The surface that this minibinder covers on its target, a response regulator protein, is formed by helices and a short loop. Leucines, a valine and a tyrosine give it a hydrophobic center, with acidic and basic side chains around them. All structures and binding outcomes described here come from prediction, and none has been measured.

Target sequence: MTTQVPWNEIILEEFINLALLTKDEEMILRTRIYGWTVREQADRLDMSVSSVNRIIKRIKNKYDDVEKYSAILPPRKTSKKETNLDDD

Starting binder, 93 residues: STEAEETLARFIKFARYFRGKVKAGLMSPEQFVELATNMLTNLVRNGEEDPDANEQTYPAIALRKRVLQLLADAGVTDMKSLNAFMDALEALQ

Predicted starting complex, target first:
């Protein structure tokens, strides 16, 4: 999900302004964009891998919900298979 | 609480933005309701992991419940009912 979006400051600001992210969601998003793996996020943020993955799924759902109505946010190069690839 | 007040202000900004999309014909009223409902449902999700969380200990739960009730009461299906929802929402401030 987050690696398929061509994140820049404009896209990130738009998404954060539209999506009502919780603080945990914003932290997970920013560290994913910075390049932390799920295991690094779990370790450094003192969370389980399961919790990190659950938050990533919520971020993806919020992105897809608001992207439909934004002129700035690109689609997440989605096909039906992309959802399976994002489960990791 | 201050957290609940900040959350309400952010949701009002959200609602004003997407009301503009509905008014411009870029979003249907039904799509507005779906989006707002999804965002409100997920607003307090991390707090719901606390087994002791309730409306007194986690004011955002009460806010979510109140706003969802306003949305349901307005029955948003057109700009008139959407504007009625916005009026009720802004009156919470």
């Amino acid at each position: 999900m987050t690696t398929q979006v061509p994140w820049n400051e404009i896209i990130l600001e738009e998404f954060i302004n539209l999506a009502l992210l919780t603080k945990d969601e914003e932290m997970i998003l920013r560290t994913r964009i910075y390049g932390w793996t799920v295991r690094e996020q779990a370790d450094r943020l003192d969370m389980s891998v399961s919790s990190v993955n659950r938050i990533i799924k919520r971020i993806k759902n919020k992105y897809d919900d608001v992207e439909k109505y934004s002129a700035i946010l690109p689609p997440r190069k989605t096909s039906k298979k992309e959802t399976n690839l994002d489960d990791d | 609480s201050t957290e609940a007040e900040e959350t309400l202000a952010r949701f009002i900004k959200f609602a004003r933005y997407f009301r503009g999309k509905v008014k411009a014909g870029l979003m249907s009223p039904e799509q507005f309701v779906e989006l707002a409902t999804n965002m409100l449902t997920n607003l307090v999700r991390n707090g719901e992991e606390d087994p002791d969380a309730n409306e007194q200990t986690y004011p955002a739960i009460a806010l979510r419940k109140r706003v969802l009730q306003l949305l349901a009461d307005a029955g948003v299906t057109d700009m008139k009912s959407l504007n009625a929802f916005m009026d009720a929402l802004e009156a919470l401030q």

The binder's first helix lies over target L18 and L20, while its second runs past target Y69, D65, K62, R58 and R54. Each variant is built on and compared with the template, the best design up to that point, beginning with the starting binder.

The first variant combines Q31E and E49K in helix 2. Binder Q31 only grazes target Y69, whereas E49 forms a salt bridge with target R54. Against the template, the pair is predicted to make a poorer binder. E31 remains marginal, and although binder K13 gains contact with target N17, K49 puts a positive charge beside target R54. Repulsion there is the likely cost, though neither substitution is tested alone.

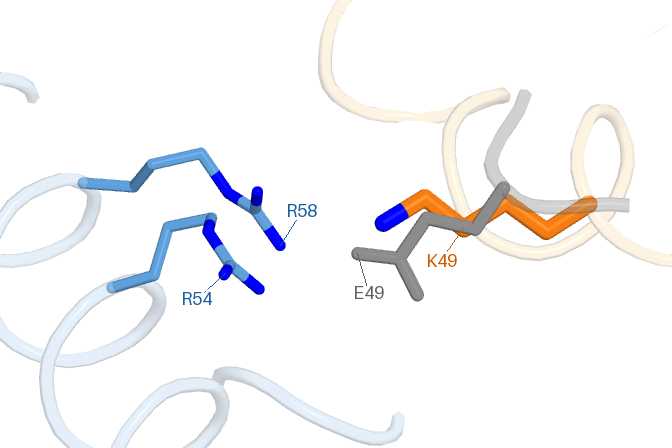
E49K is shown near target R54 and R58, with the old side chain in gray, the new one in orange and target residues in blue. These views use one predicted model apiece and draw its polar contacts as dashes; a bond that most other predictions lack is treated as absent in the text.

R10P and F14L replace two helix 1 residues that rest against target L20. In this variant, the predicted interaction is greatly weakened. The binder cannot be placed reliably, so no new contacts can be assigned. Proline may disrupt the helix, and leucine may cover target L20 less fully than the aromatic ring does.

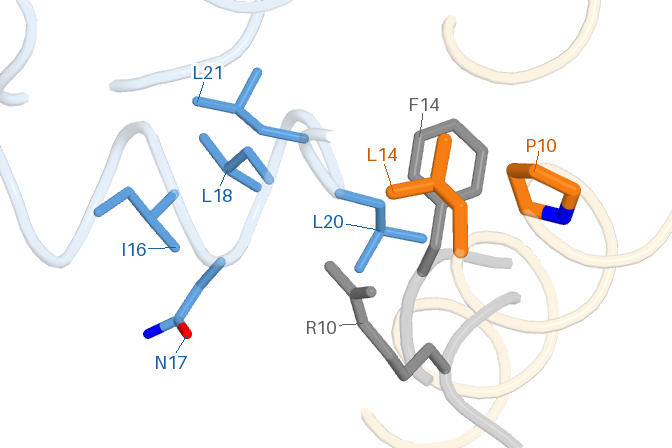
R10P and F14L are shown with target I16, N17, L18, L20 and L21.

M27L and Q31Y both lie by target Y69, which binder loop residue M27 contacts and Q31 brushes. Together they are predicted to render the binder far less potent at binding the target. No dependable arrangement of the complex emerges. A branched leucine or a bulky new ring could fit poorly around target Y69, but this remains conjecture.

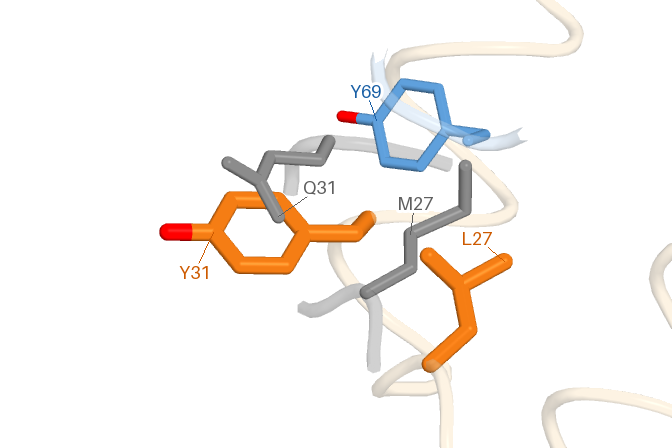
M27L and Q31Y are shown beside target Y69.

R45Q replaces a helix 2 arginine that lies against target R58 despite their like charges. The substitution is expected to leave a weaker binder. Q45 keeps the contact and adds a hydrogen bond to target R58. Since this looks like a favorable exchange, the contacts do not explain the result.

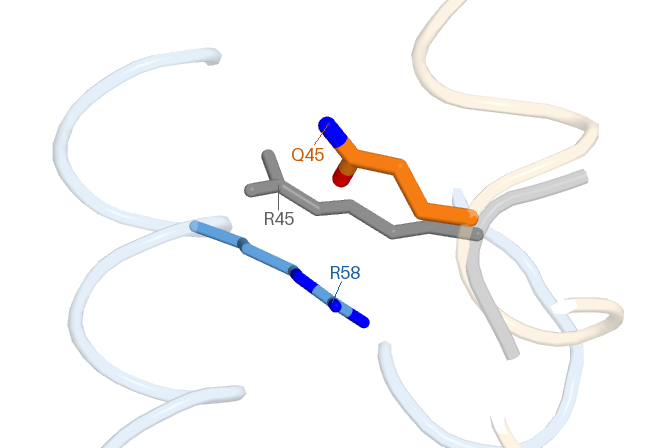
R45Q is shown beside target R58.

L35R changes a helix 2 leucine that sits against target D65 and Y69. When it is introduced into the template, predicted binding is severely weakened, and the binder's position becomes uncertain. Although arginine could in principle pair with target D65, the site probably needs a hydrophobic side chain and accommodates a partly buried charge poorly.

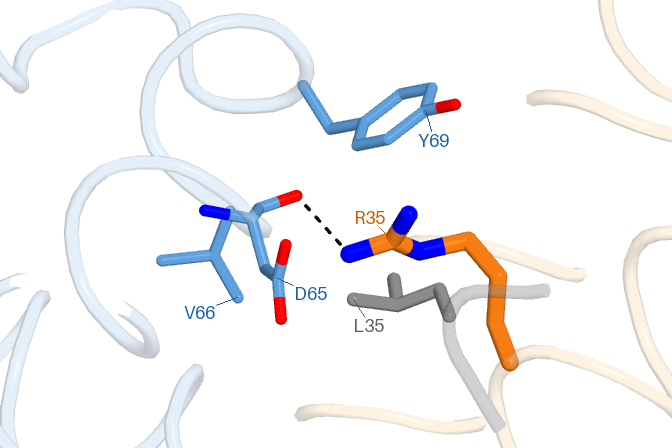
L35R is shown with target D65, V66 and Y69.

F11I exchanges a helix 1 ring that contacts target L20 for a smaller, branched side chain. Against the template, it is predicted to make a better binder, and it is carried forward. I11 only skims target L20, but binder R10 gains a salt bridge to target E26, K13 a contact with target N17, and Y17 a hydrogen bond to target E14. Binder E49 loses its bridge to target R54. Less bulk may let the rest of helix 1 settle more favorably.

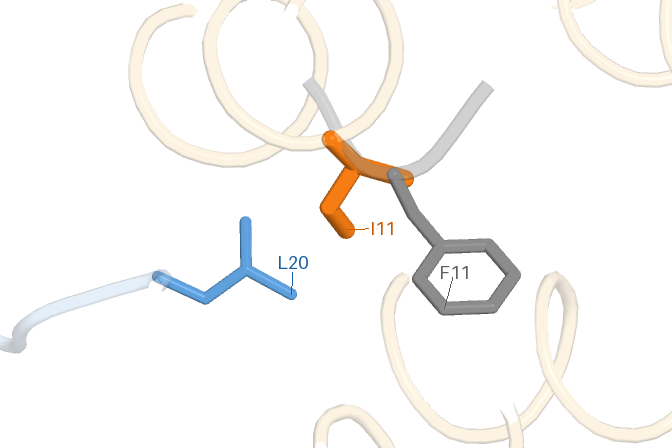
F11I is shown beside target L20.

R10K and N42V are introduced together. In the template, binder R10 bridges to target E26 and hydrogen-bonds to the backbone of target L21, while N42 lightly touches target D65. In this variant, the modelled interaction is greatly weakened. K10 retains the salt bridge without the backbone bond, and V42 makes no lasting contact. Hydrogen bonds from binder N38 to target D65 and from binder N46 to target E25 also disappear. Charge alone may be insufficient at position 10, although N42V could share the responsibility.

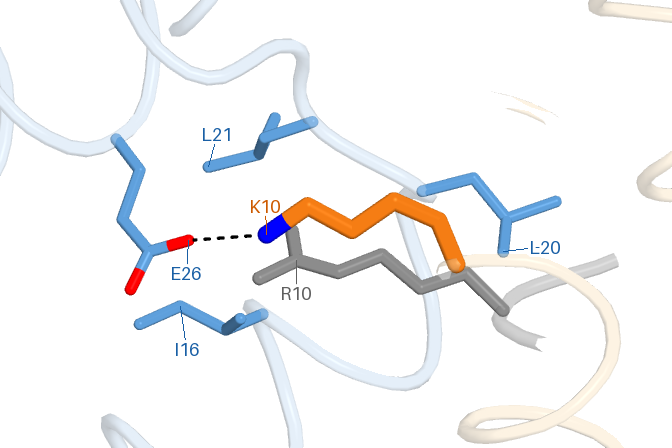
R10K is shown with target I16, L20, L21 and E26.

K13Q and K21A remove two helix 1 lysines, the first lying against target N17 and the second just reaching target Y69. They render the binder less potent in predicted binding. Q13 still meets target N17, A21 has no stable partner, and binder N46 loses its hydrogen bond to target R58. Lost reach or positive charge may matter, but the two effects cannot be assigned to either substitution.

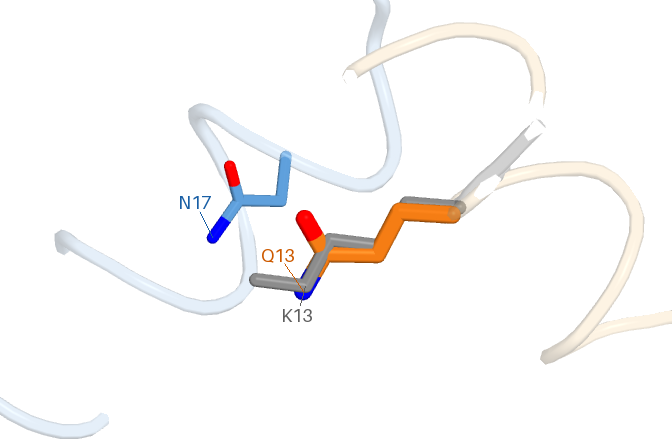
K13Q is shown beside target N17.

N38K replaces a helix 2 asparagine that hydrogen-bonds to target D65. It is computed to yield a stronger binder and joins F11I in the template. K38 lies along target D65 and forms a salt bridge with it. The gain probably comes from giving the carboxylate an oppositely charged partner that is also long enough to pack against it.

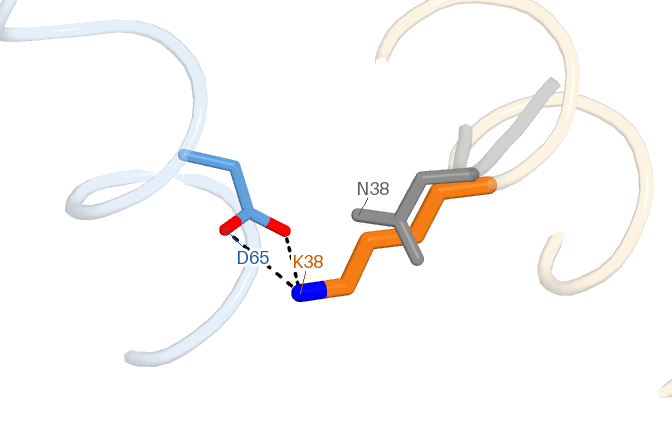
N38K is shown beside target D65.

E3F and K13A alter helix 1, where E3 contacts target K23 and K13 contacts target N17. When both enter the template, predicted binding is weakened. F3 still meets target K23, but A13 no longer engages the target. Binder Y17 loses its hydrogen bond to target E14, and F14 its contact with target L18, despite new contacts around target L20. Shortening residue 13 may loosen this part of the helix, though removing the negative charge near target K23 could also contribute.

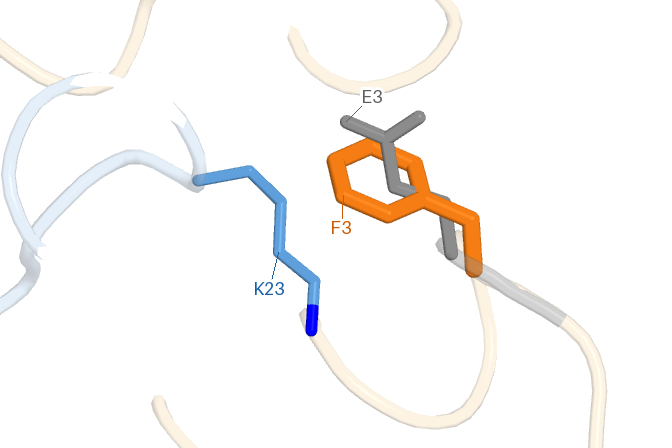
E3F is shown beside target K23.

F18K substitutes lysine for a helix 1 ring nestled among target L18, V66 and Y69. Against the template, it is predicted to make a much poorer binder. K18 still touches target L18 and hydrogen-bonds to the backbone of target N17 and L18, but no longer reaches target V66 or Y69. The new bonds apparently fail to repay the cost of bringing a charge into a hydrophobic patch.

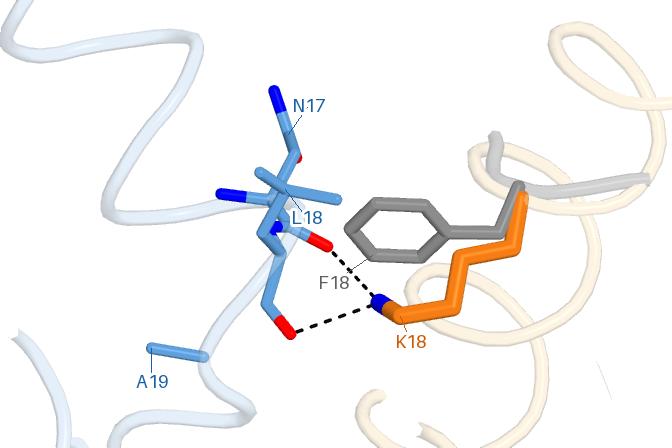
F18K is shown with target N17, L18 and A19, with the old binder superimposed on the new pose.

R10I removes the binder arginine that pairs with target E26. In this variant, the computed interaction is sharply weakened. I10 contacts target L20 but cannot form the salt bridge, and binder Y17 and K21 lose their hydrogen bonds to the backbone of target Y69. A new bridge from binder E6 to target K23 does not compensate. This single substitution suggests that arginine's polar interactions are worth more here than hydrophobic contact.

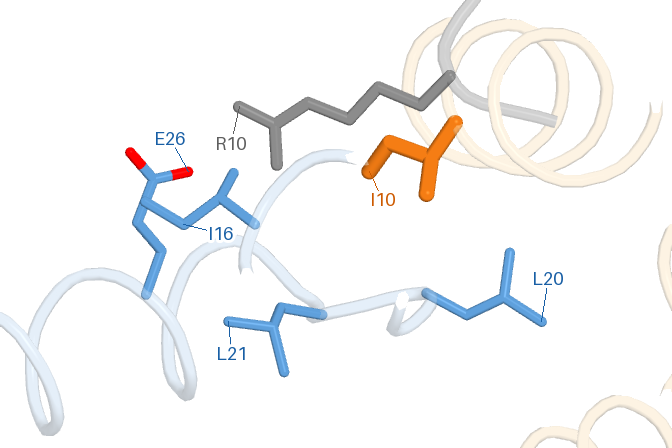
R10I is shown with target I16, L20, L21 and E26.

E3H changes the glutamate near the binder's N terminus that rests against target K23. It is predicted to render the binder neither more nor less potent, and the template keeps E3. H3 makes only glancing contact with target K23, while binder M39 trades target A19 for D65. Position 3 appears peripheral, which points tentatively to K13A as the costlier half of the earlier E3F and K13A pair.

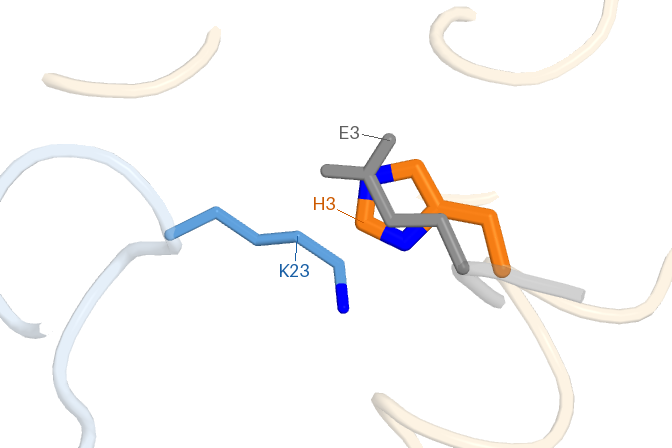
E3H is shown beside target K23.

F14Q and E49N affect both helices. Binder F14 covers target L18 and L20, and E49 now bridges to target R58. The pair is expected to leave a far weaker binder. Q14 stays against target L20 and hydrogen-bonds to the backbone of target L18, while N49 finds no consistent partner. The binder shifts, and its R10 loses the bridge to target E26. Reduced hydrophobic cover and lost charge pairing are both plausible causes.

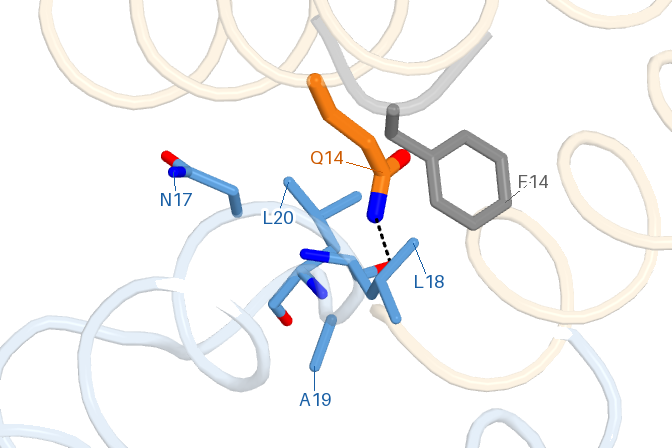
F14Q is shown with target N17, L18, A19 and L20.

F18L and L43N change two hydrophobic binder residues: F18 contacts target L18, V66 and Y69, and L43 in helix 2 contacts target L20 and T22. When they are introduced into the template, predicted binding is improved, and both are retained. Binder L18 only brushes target L18, but N43 hydrogen-bonds to target K62 and the backbone of target L20. The binder repositions, and its R10 gains contacts with target T22, K23 and the L21 backbone. Asparagine may suit the loop's polar groups while the smaller leucine allows the movement, but neither is isolated.

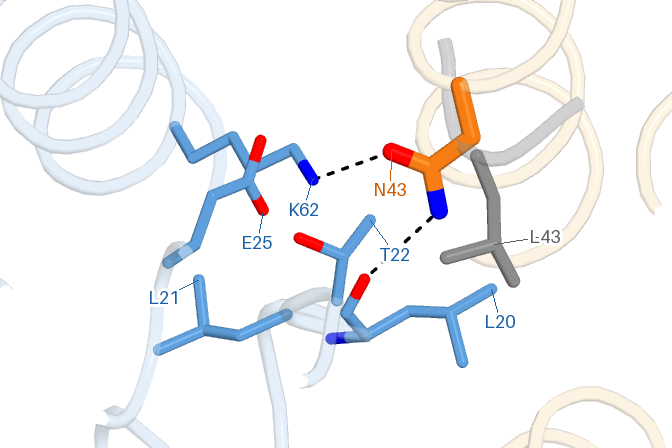
L43N is shown with target L20, L21, T22, E25 and K62.

Y17N shortens a helix 1 residue that hydrogen-bonds to target E14 and lies over target N17 and L18. Against the template, binding is predicted to be about the same, and the tyrosine stays. The new asparagine touches and hydrogen-bonds to target N17, which may offset the contacts given up with target E14 and L18.

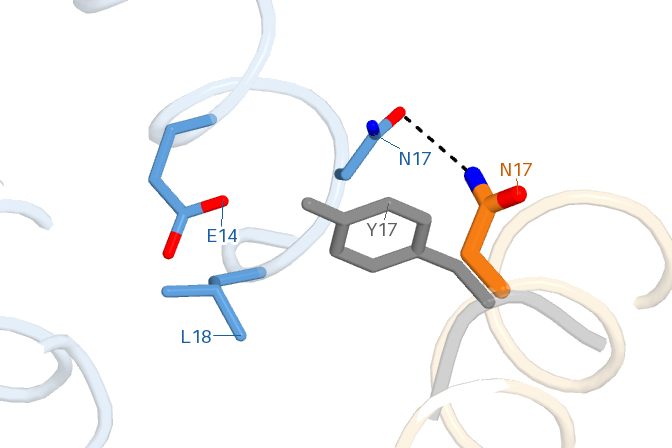
Binder Y17N is shown with target E14, N17 and L18.

P51I and D52Q lie in the loop after helix 2. Binder P51 rests on target R54, and D52 bridges to that arginine and hydrogen-bonds to target S51. In this variant, the predicted interaction is essentially preserved, and the template is unchanged. Neither new residue holds a contact, but binder E49 and the backbone of N46 engage target R58. This basic edge seems to accept alternative partners.

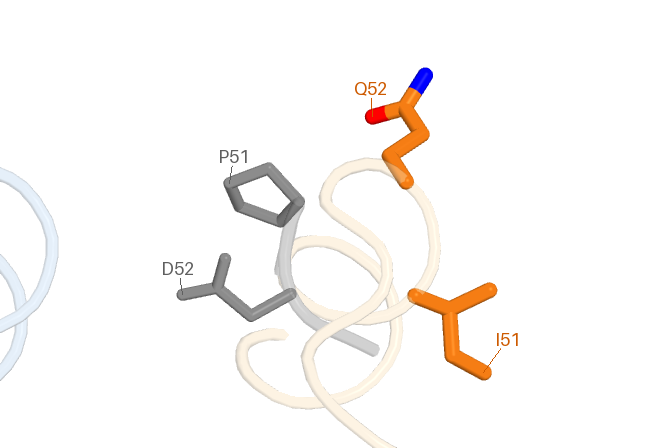
P51I and D52Q are shown with the old binder superimposed on the new pose and no target residue near enough to draw.

L35F enlarges the binder leucine that now contacts target V66 and Y69. It leaves the modelled potency of binding about where it was and is not adopted. F35 keeps both contacts and also reaches target L18, while binder M27 and Q31 lose contact with target Y69, and I11 with target L20. Taken with L35R, this suggests that hydrophobic character matters more here than exact size.

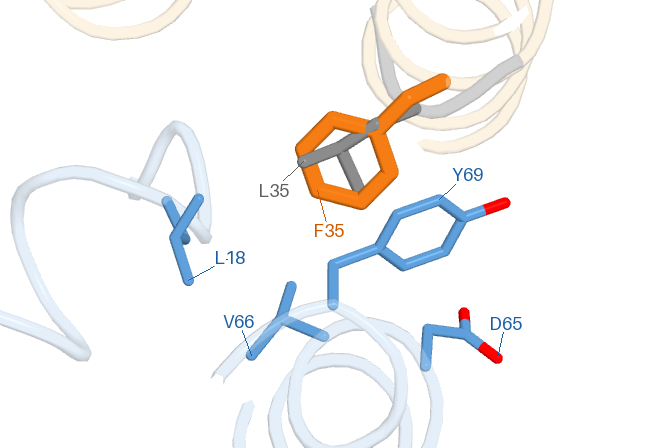
L35F is shown with target L18, D65, V66 and Y69.

E34R reverses the charge of a helix 2 residue that hydrogen-bonds to target Y69. It is predicted to leave a roughly equally good binder and is not carried forward. R34 scarcely reaches target Y69, and binder D50 loses its salt bridge to target R54. Both lost interactions may be too exposed to solvent to contribute much.

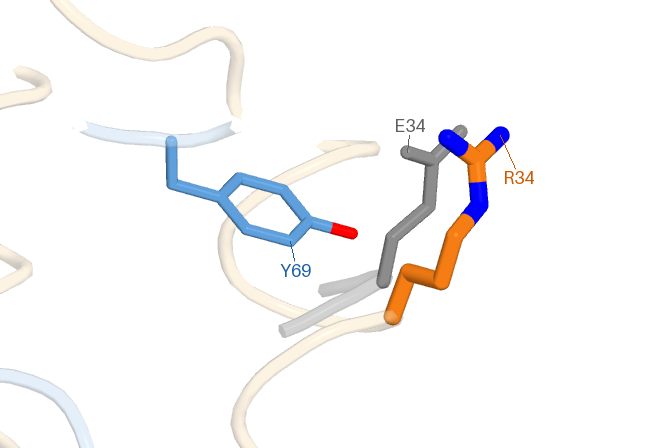
E34R is shown beside target Y69.

The best design overall carries F11I, F18L, N38K and N43 in place of L43. It is predicted to bind far better than the starting binder, and its interface is modelled with confidence.

Final binder: STEAEETLARIIKFARYLRGKVKAGLMSPEQFVELATKMLTNNVRNGEEDPDANEQTYPAIALRKRVLQLLADAGVTDMKSLNAFMDALEALQ

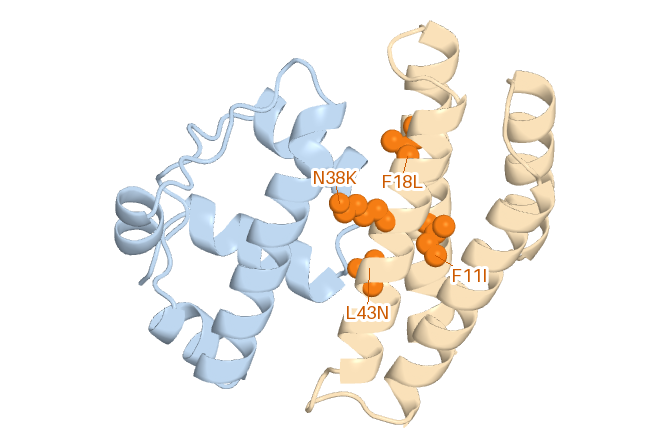
The final complex is shown with the target in pale blue, the binder in pale orange and the side chains that differ from the start as orange spheres.

For this target, the predictions favor a hydrophobic center bordered by well-placed polar side chains. Binder I11, F14, M39 and L40 cover target L20, with F14 extending to target L18, while M27 and L35 meet target Y69. Isoleucine is preferred to phenylalanine at binder position 11, and position 35 accepts leucine or phenylalanine. Around this center, the favored residues are arginine at 10 for target E26 and the L21 backbone, lysine at 38 for target D65, and asparagine at 43 for target K62 and the L20 backbone, the last tested only alongside leucine at 18. Binder positions 3, 17, 34, 51 and 52 each tolerate a substitution with little predicted effect.

The predictions argue most clearly against a positive charge at binder position 18 or 35 and against giving up R10; they also prefer arginine to glutamine at 45. Paired substitutions suggest, less directly, keeping F14, K13 and the M27 and Q31 pair, and avoiding proline within helix 1 or lysine facing target R54. An added hydrogen bond is not in itself a predicted gain, particularly when it displaces hydrophobic contact at the center of the site.